# Mutating a nanobody against ribonuclease P protein component 4

The nanobody covered a mixed surface on ribonuclease P protein component 4 from a Candidatus Woesearchaeota archaeon: a helix bearing charged and nonpolar side chains, neighboring loops, and a hydrophobic patch on the strands. Every complex described here was modeled, so structures and outcomes alike are predictions, not measurements.

Target sequence: MARRNFDIKGIAKERIMELFKEAEKQFDKHSERSKQYVKISLRLAAKSGIRMPKEIRRSYCRNCKSYLVSGKNSKIRTRKGKLVVSCLVCGSHRRMILKPKV

Starting nanobody: QVQLVESGGGLVQAGGSLRLSCAASERNFDILARGWFRQAPGKEREFVAAIRLIGGSTDYADSVKGRFTISRDNNKNTISLQMNSLKPEDTAVYYCAAKPRLFSVRGEEYYDHWGQGTQVTVSS

A model of the two together, with the target as the first chain:
């Protein structure tokens, strides 16, 4: 048996969530470290063949890779049934389907 | 700009229960976690409970774990705090709060929006 565990995707998800927890912790004083954690997480997701976990999809910019905190360096608004996340660092916008209220 | 309004406070005997509610003025997709804090007279405000709005995980202060339950109602603009087995030391003004950050839910410094508070008094 190879020394690598079979649940590589689950391990990758857990590591990505841990990296984003660190990115959040470092945001106020060490924003470059937060960006590095986002970059590492994106590489790990690609290597592991997983999508970024849904919990953190609003917390980084796909264009400039900055860690995002709404009201500080990003803005989230609704438009015609879609959620629009604007990165105030690079000016890019990301549109997502707004789920209806249950 | 989200506005938060607490309700459900009051006077209850020790061992009793209360349910607090916190309504948000609108569904705000900026907000990733909501929580409850409390402040007794002459003391610093302390963390009580939080719920993450994506994923649904919760966190509780040790002093309330097993007695208090934070939940999100079906309309998702209101969170509640069910407080059971109340003790006189639970007497405080309870504040709901909201934050645009997912993970660090215990530090009050991470919460950007606060309600005006509701008084909970537990008599012996």
């Amino acid at each position: 048996m190879a020394r690598r565990n079979f649940d590589i995707k689950g391990i990758a998800k857990e590591r990505i969530m841990e990296l984003f927890k660190e990115a959040e912790k470092q945001f106020d004083k060490h924003s470059e470290r937060s960006k590095q954690y986002v970059k590492i997480s994106l590489r790990l997701a690609a290597k592991s063949g997983i999508r970024m976990p849904k919990e953190i999809r609003r917390s980084y910019c796909r264009n400039c890779k900055s860690y995002l905190v709404s009201g500080k360096n990003s803005k989230i608004r609704t438009r015609k049934g879609k959620l629009v996340v604007s990165c105030l660092v690079c000016g890019s916008h990301r549109r997502m389907i707004l789920k209806p209220k249950v | 700009q989200v506005q938060l309004v607490e309700s459900g406070g009051g006077l209850v005997q020790a061992g009793g229960s209360l349910r607090l509610s916190c309504a948000a003025s609108e569904r705000n997709f900026d907000i990733l976690a909501r929580g409850w804090f409390r402040q007794a007279p002459g003391k610093e405000r302390e963390f009580v409970a939080a719920i993450r709005l994506i994923g649904g995980s919760t966190d509780y202060a040790d002093s309330v774990k097993g007695r208090f339950t934070i939940s999100r109602d079906n309309n998702k603009n209101t969170i509640s705090l069910q407080m059971n087995s109340l003790k006189p030391e639970d007497t405080a003004v309870y504040y709901c709060a909201a934050k645009p950050r997912l993970f660090s839910v215990r530090g009050e410094e991470y919460y950007d929006h606060w309600g005006q508070g509701t008084q909970v008094t537990v008599s012996s």

Residues are numbered sequentially along each chain, not by an antibody scheme. All mutations were in the binder, and each variant was built from the current lead, initially the starting nanobody.

## R101Y and Y110R

In CDR3, R101 lay against target E24 and V69 and paired with D28, but sat near the like-charged K72. Y110 only grazed target D28. Where both mutations were made, predicted affinity climbed, and the variant became the current lead.

Y101 rested against target E24, V69 and K72, while R110 formed a salt bridge with D28 and a hydrogen bond to the E24 backbone. Moving the positive charge probably kept the pairing while easing repulsion, though neither mutation was tested alone.

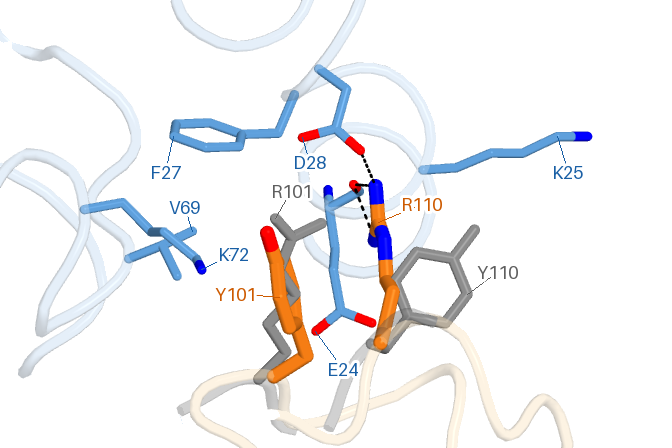
R101Y and Y110R near target E24, D28, V69 and K72, with old side chains gray, new ones orange and target residues blue. Dashes in these pictures mark polar contacts in a single prediction; only those that persist from model to model count as bonds in the text.

## L102M and D112N

In CDR3, L102 touched target E55 and hydrogen-bonded to E24 through its backbone; D112 had no lasting contact. Introduced together, L102M and D112N were a predicted improvement for binding and were carried forward.

M102 kept the same partners, and N112 remained uninvolved. Binder D30 regained a hydrogen bond to target S70 that the previous variant had lost, while Y101 left target K72. These small shifts did not clearly explain the gain.

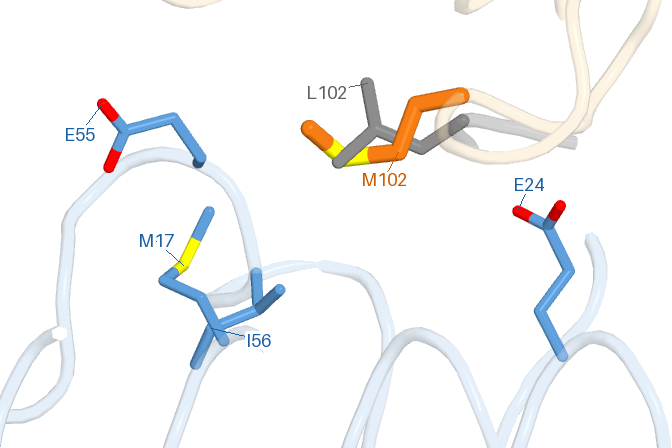
L102M beside target M17, E24, E55 and I56.

## D30Q and R110Y

D30, in CDR1, hydrogen-bonded to target S70, and R110 paired with target D28. For this variant, expected binding was far weaker than the current lead's.

Q30 touched S70 without the hydrogen bond, and Y110 made no stable contact. Losing polar links in both loops was the likely cost.

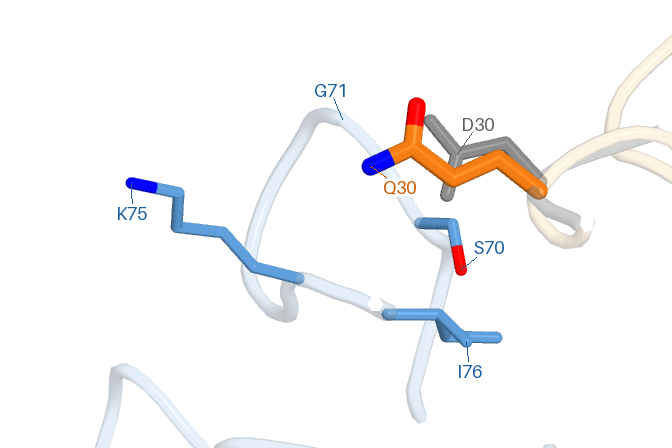
D30Q near target S70, G71, K75 and I76.

## I54V, F103Y and R110Y

I54, in CDR2, lay against target K54, E55 and R58. F103, in CDR3, nestled among target M17, F20, K21, E24 and I56, while R110 paired with D28. With all three replaced, predicted affinity fell sharply.

No reliable binding arrangement emerged. Trimming one side chain, adding a hydroxyl to another and removing a charge could each have contributed.

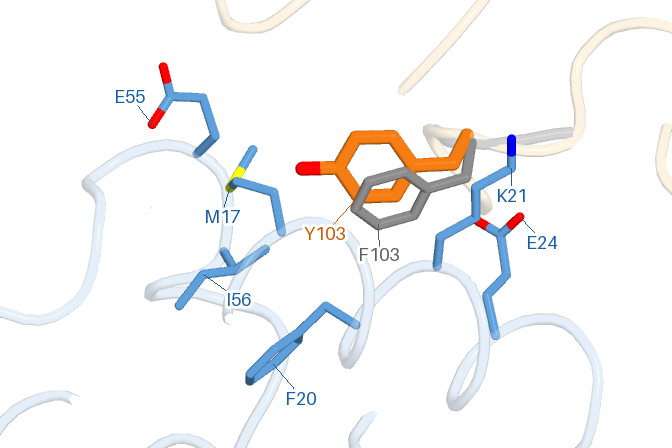
F103Y among target M17, F20, K21, E24 and I56.

## D30S, P100S and M102F

D30 bonded to target S70, P100 in CDR3 brushed target V69 and S70, and M102 contacted target E24 and E55. Together, these mutations were a predicted improvement, giving a new current lead.

S30 kept the hydrogen bond, S100 stayed peripheral, and F102 retained both partners. The aromatic ring may have covered the aliphatic part of E55 better, but the contacts did not reveal which mutation helped.

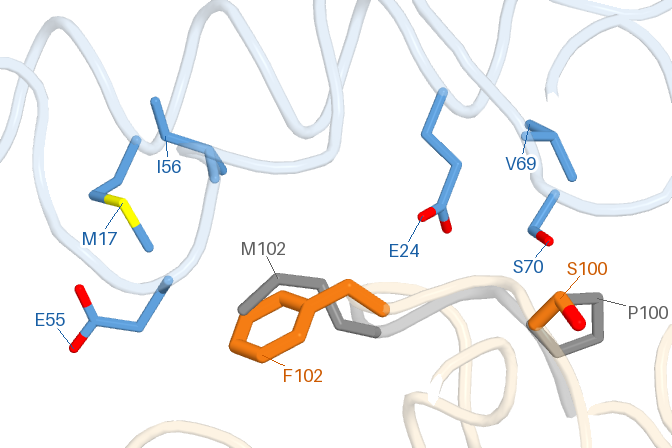
M102F and P100S near target E24, E55, V69 and S70.

## R27L, F29Y and G55L

In CDR1, R27 sat near the like-charged target K101. F29 rested on target T78, L83 and L98, with its backbone bonded to R58. G55, in CDR2, skimmed target K54 and E55. Binding of this variant was expected to be much weaker than the current lead's.

L27 made no lasting contact, and L55 reached target E55. Y29 stayed on the hydrophobic patch but lost its bond to R58, which binder I54 also stopped touching. Disturbance around R58 may have outweighed any relief of repulsion.

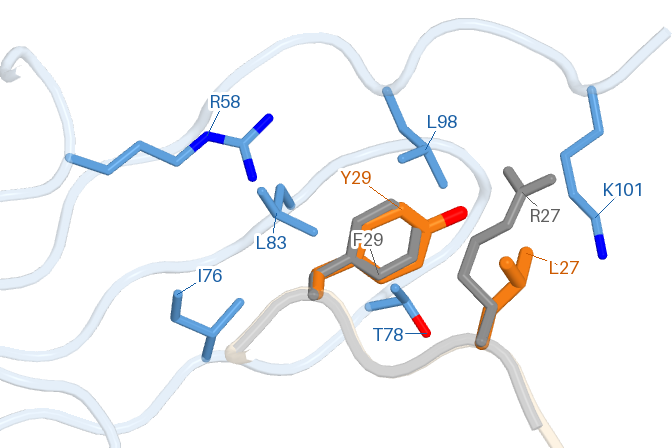
F29Y and R27L near target R58, T78, L83, L98 and K101.

## R27Q and F103Y

R27 neighbored target K101, and F103 occupied the pocket around target F20 and I56. Where these mutations were made, modeled affinity dropped steeply.

Q27 had no stable partner. Y103 kept the pocket contacts and added a hydrogen bond to the target M17 backbone. Burying a hydroxyl can cost more than one bond repays, although R27Q may have shared responsibility.

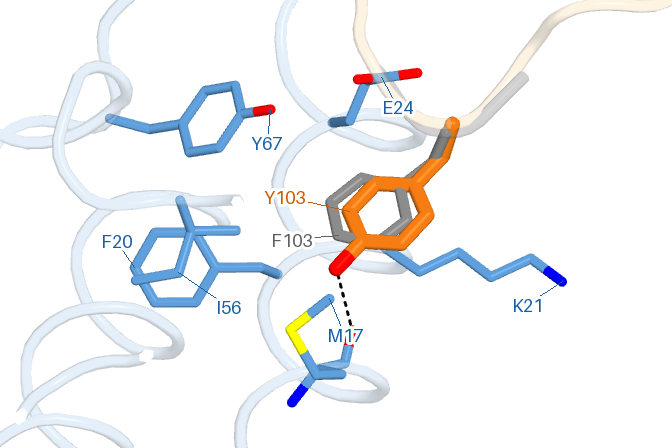
F103Y beside target M17, F20, K21, E24 and I56.

## F29G, F102K and F103M

These phenylalanines covered, respectively, the target's strand patch, E55 and the F20 pocket. Replacing all three was a major predicted setback.

The model could not place the binder confidently, plausibly because so much aromatic surface had vanished at once.

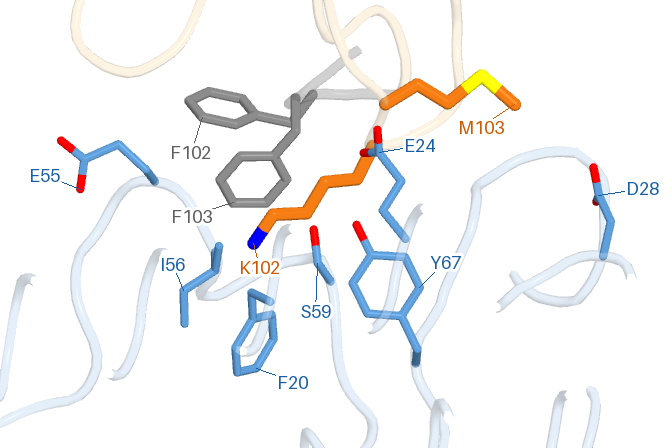
F103M and F102K, laid onto the earlier design's pose, near target F20, E24, E55 and I56.

## Y101M and F102L

Y101 lay against target E24 and V69, and F102 against target E55. For this variant, expected binding fell far below the current lead's.

Both replacements kept their partners, but binder R110 lost its hydrogen bond and a salt bridge to target E24. Leucine had served at 102 in the starting design, yet here the rings may have helped position CDR3.

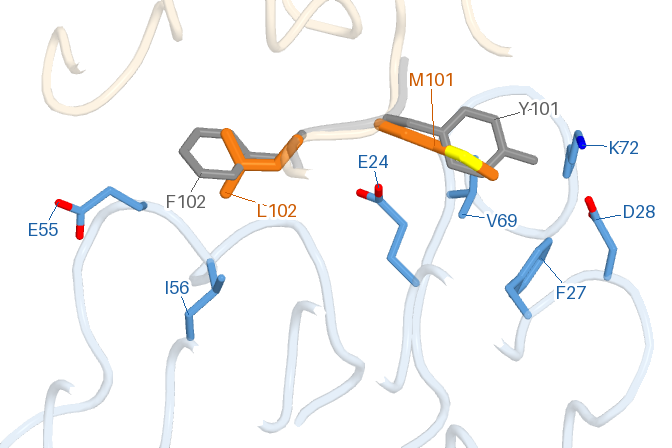
Y101M and F102L near target E24, D28, E55 and V69.

## S30D and R110D

S30 bonded to target S70, while R110 by now paired with both target E24 and D28. With both changed to aspartate, predicted affinity plunged.

D30 bonded to target S70 and the I76 backbone, but D110 made no lasting contact, and binder F29 lost its bond to target R58. Fresh hydrogen bonds from binder S100 and Y101 did not compensate. Reversing the charge beside two acidic residues was the likeliest problem.

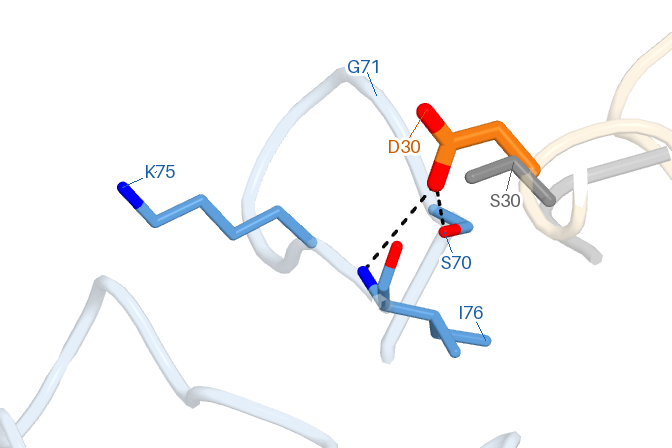
S30D near target S70, G71, K75 and I76.

## F29R and Y101D

F29 covered target L83 and L98, and Y101 adjoined target E24 and V69. Introduced together, these mutations were a severe setback for modeled binding.

No convincing complex formed. Arginine probably suited the hydrophobic patch poorly, and aspartate may have been repelled by E24.

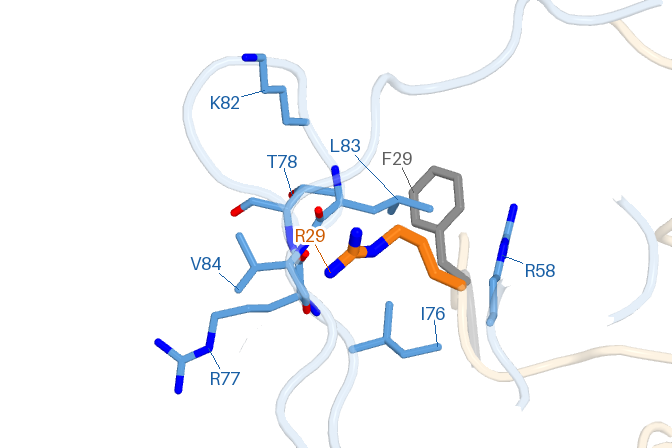
F29R, laid onto the earlier design's pose, near target R58, I76, T78 and L83.

## F29Y, L32V and Y101K

F29 sat on the target's strands, L32 in CDR1 grazed target S59, and Y101 met target E24 and V69. Expected binding was far weaker than the current lead's.

The binder's placement was uncertain. A hydroxyl on the nonpolar patch, or lysine near target K72, might have been responsible.

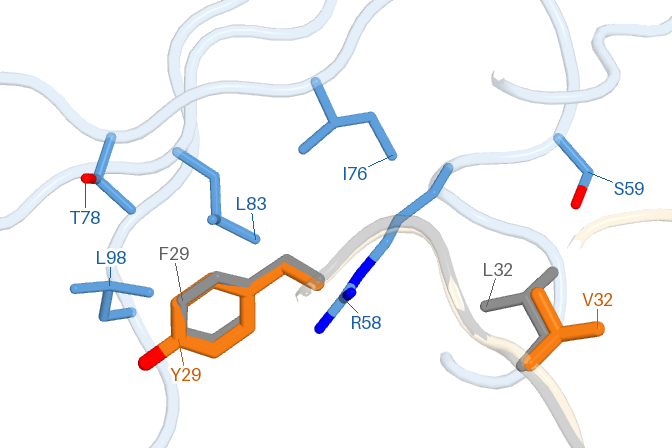
F29Y and L32V, laid onto the earlier design's pose, near target R58, S59, L83 and L98.

## F29L, Y101V and F103H

These aromatic residues contacted the target's strand patch, V69 and the F20 pocket, respectively. Where all three were replaced, computed affinity declined greatly.

Again, no dependable arrangement appeared. Smaller or more polar side chains presumably filled these sites less well.

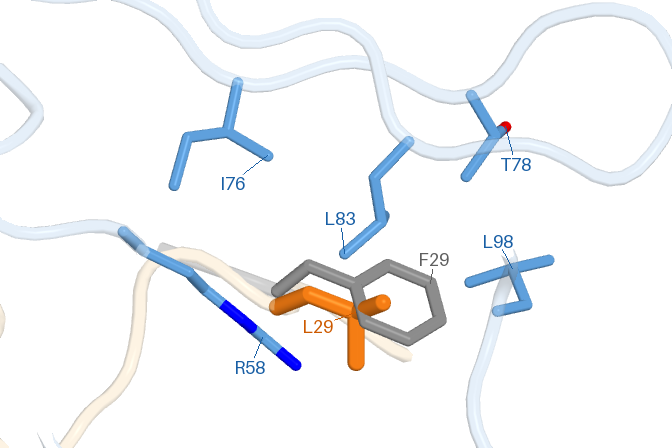
F29L, laid onto the earlier design's pose, near target R58, T78, L83 and L98.

## F102A and S104E

F102 and its CDR3 neighbor S104 both hydrogen-bonded to target E24 through their backbones, and F102 also touched target E55. The pair of mutations was a large predicted setback.

The backbone bonds survived, but A102 no longer reached E55, and E104 brought negative charge near E24. Either could have accounted for the loss.

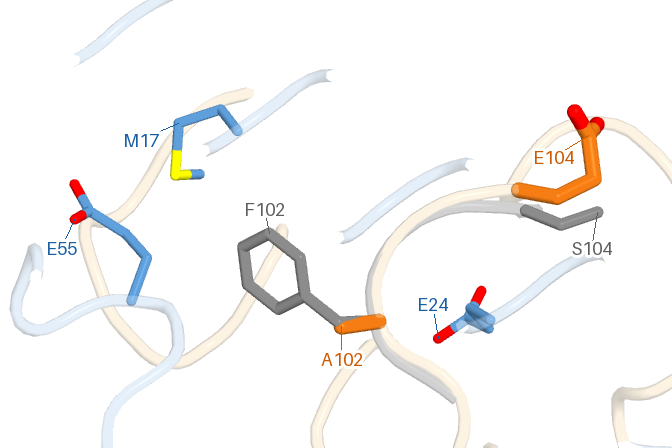
F102A and S104E near target M17, E24 and E55.

## Y101F and F103Y

Y101 rested on target E24 and V69, and F103 in the F20 pocket. For this exchange of a hydroxyl between rings, expected binding was much weaker than the current lead's.

The model found no trustworthy complex. Every variant containing F103Y had fared badly, suggesting a preference for a nonpolar ring, though that mutation was never isolated.

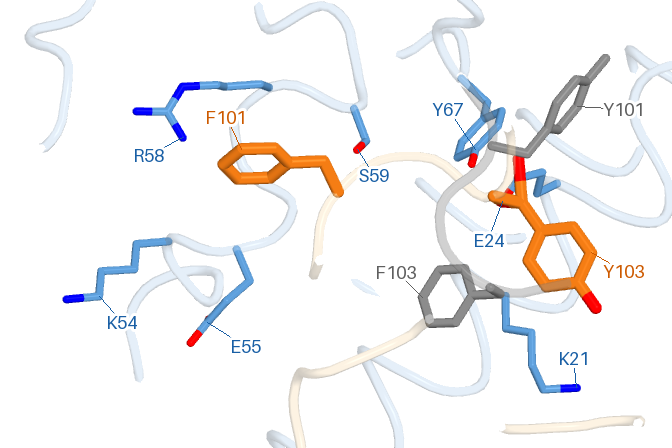
F103Y and Y101F, shown with target K21, E24, K54, E55 and R58.

## S30D and I54S

S30 bonded to target S70, and I54 spanned target K54, E55 and R58. With these mutations, predicted affinity fell a long way.

D30 kept the bond, but S54 reached only E55. Because earlier leads had tolerated D30, lost packing at binder position 54 was the likelier cause.

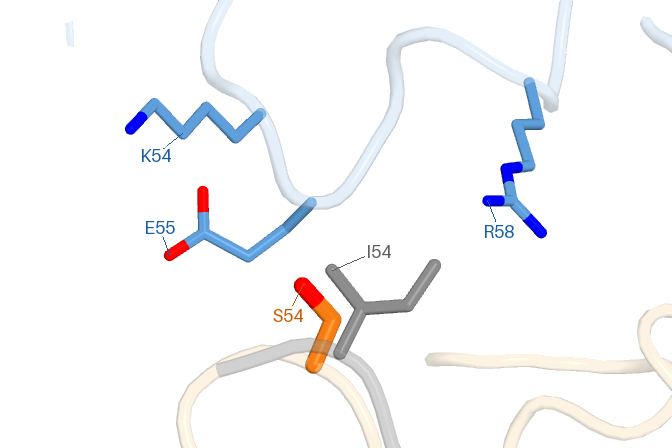
I54S beside target K54, E55 and R58.

## The final design

The best design emerged from the D30S, P100S and M102F variant. Relative to the start, it carried D30S, P100S, R101Y, L102F, Y110R and D112N. Its interface was modeled confidently, and its predicted binding was far stronger.

Final nanobody: QVQLVESGGGLVQAGGSLRLSCAASERNFSILARGWFRQAPGKEREFVAAIRLIGGSTDYADSVKGRFTISRDNNKNTISLQMNSLKPEDTAVYYCAAKSYFFSVRGEERYNHWGQGTQVTVSS

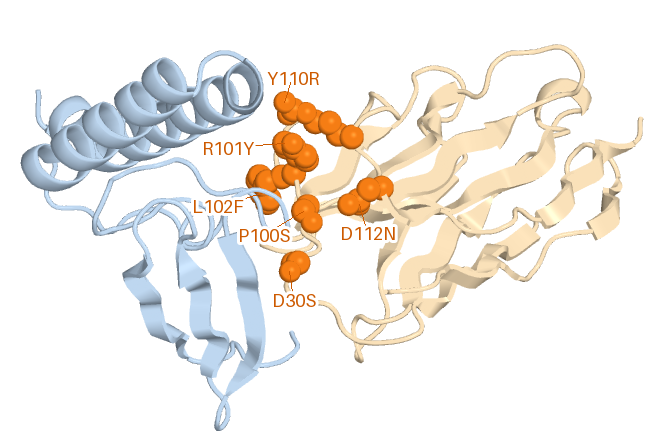
The final complex, with the target pale blue, the binder pale orange and side chains differing from the start as orange spheres.

## What this target wants from a binder

The predictions favored phenylalanine at binder positions 29, on target T78, L83 and L98, and 103, in the pocket around target F20 and I56. Between these anchors, they favored aromatic rings at 101 and 102, isoleucine at 54 against target K54, E55 and R58, and a short hydrogen-bonding residue at 30 facing target S70.

Target E24 was the polar hub, bonded by the backbone of binder residues 102 to 104. Binder R110 complemented both it and target D28.

The predictions disfavored shrinking the hydrophobic contacts, adding hydroxyls or charges to the anchors, and placing acids near target E24 and D28. Because mutations always came in groups, each single-position preference remains an inference.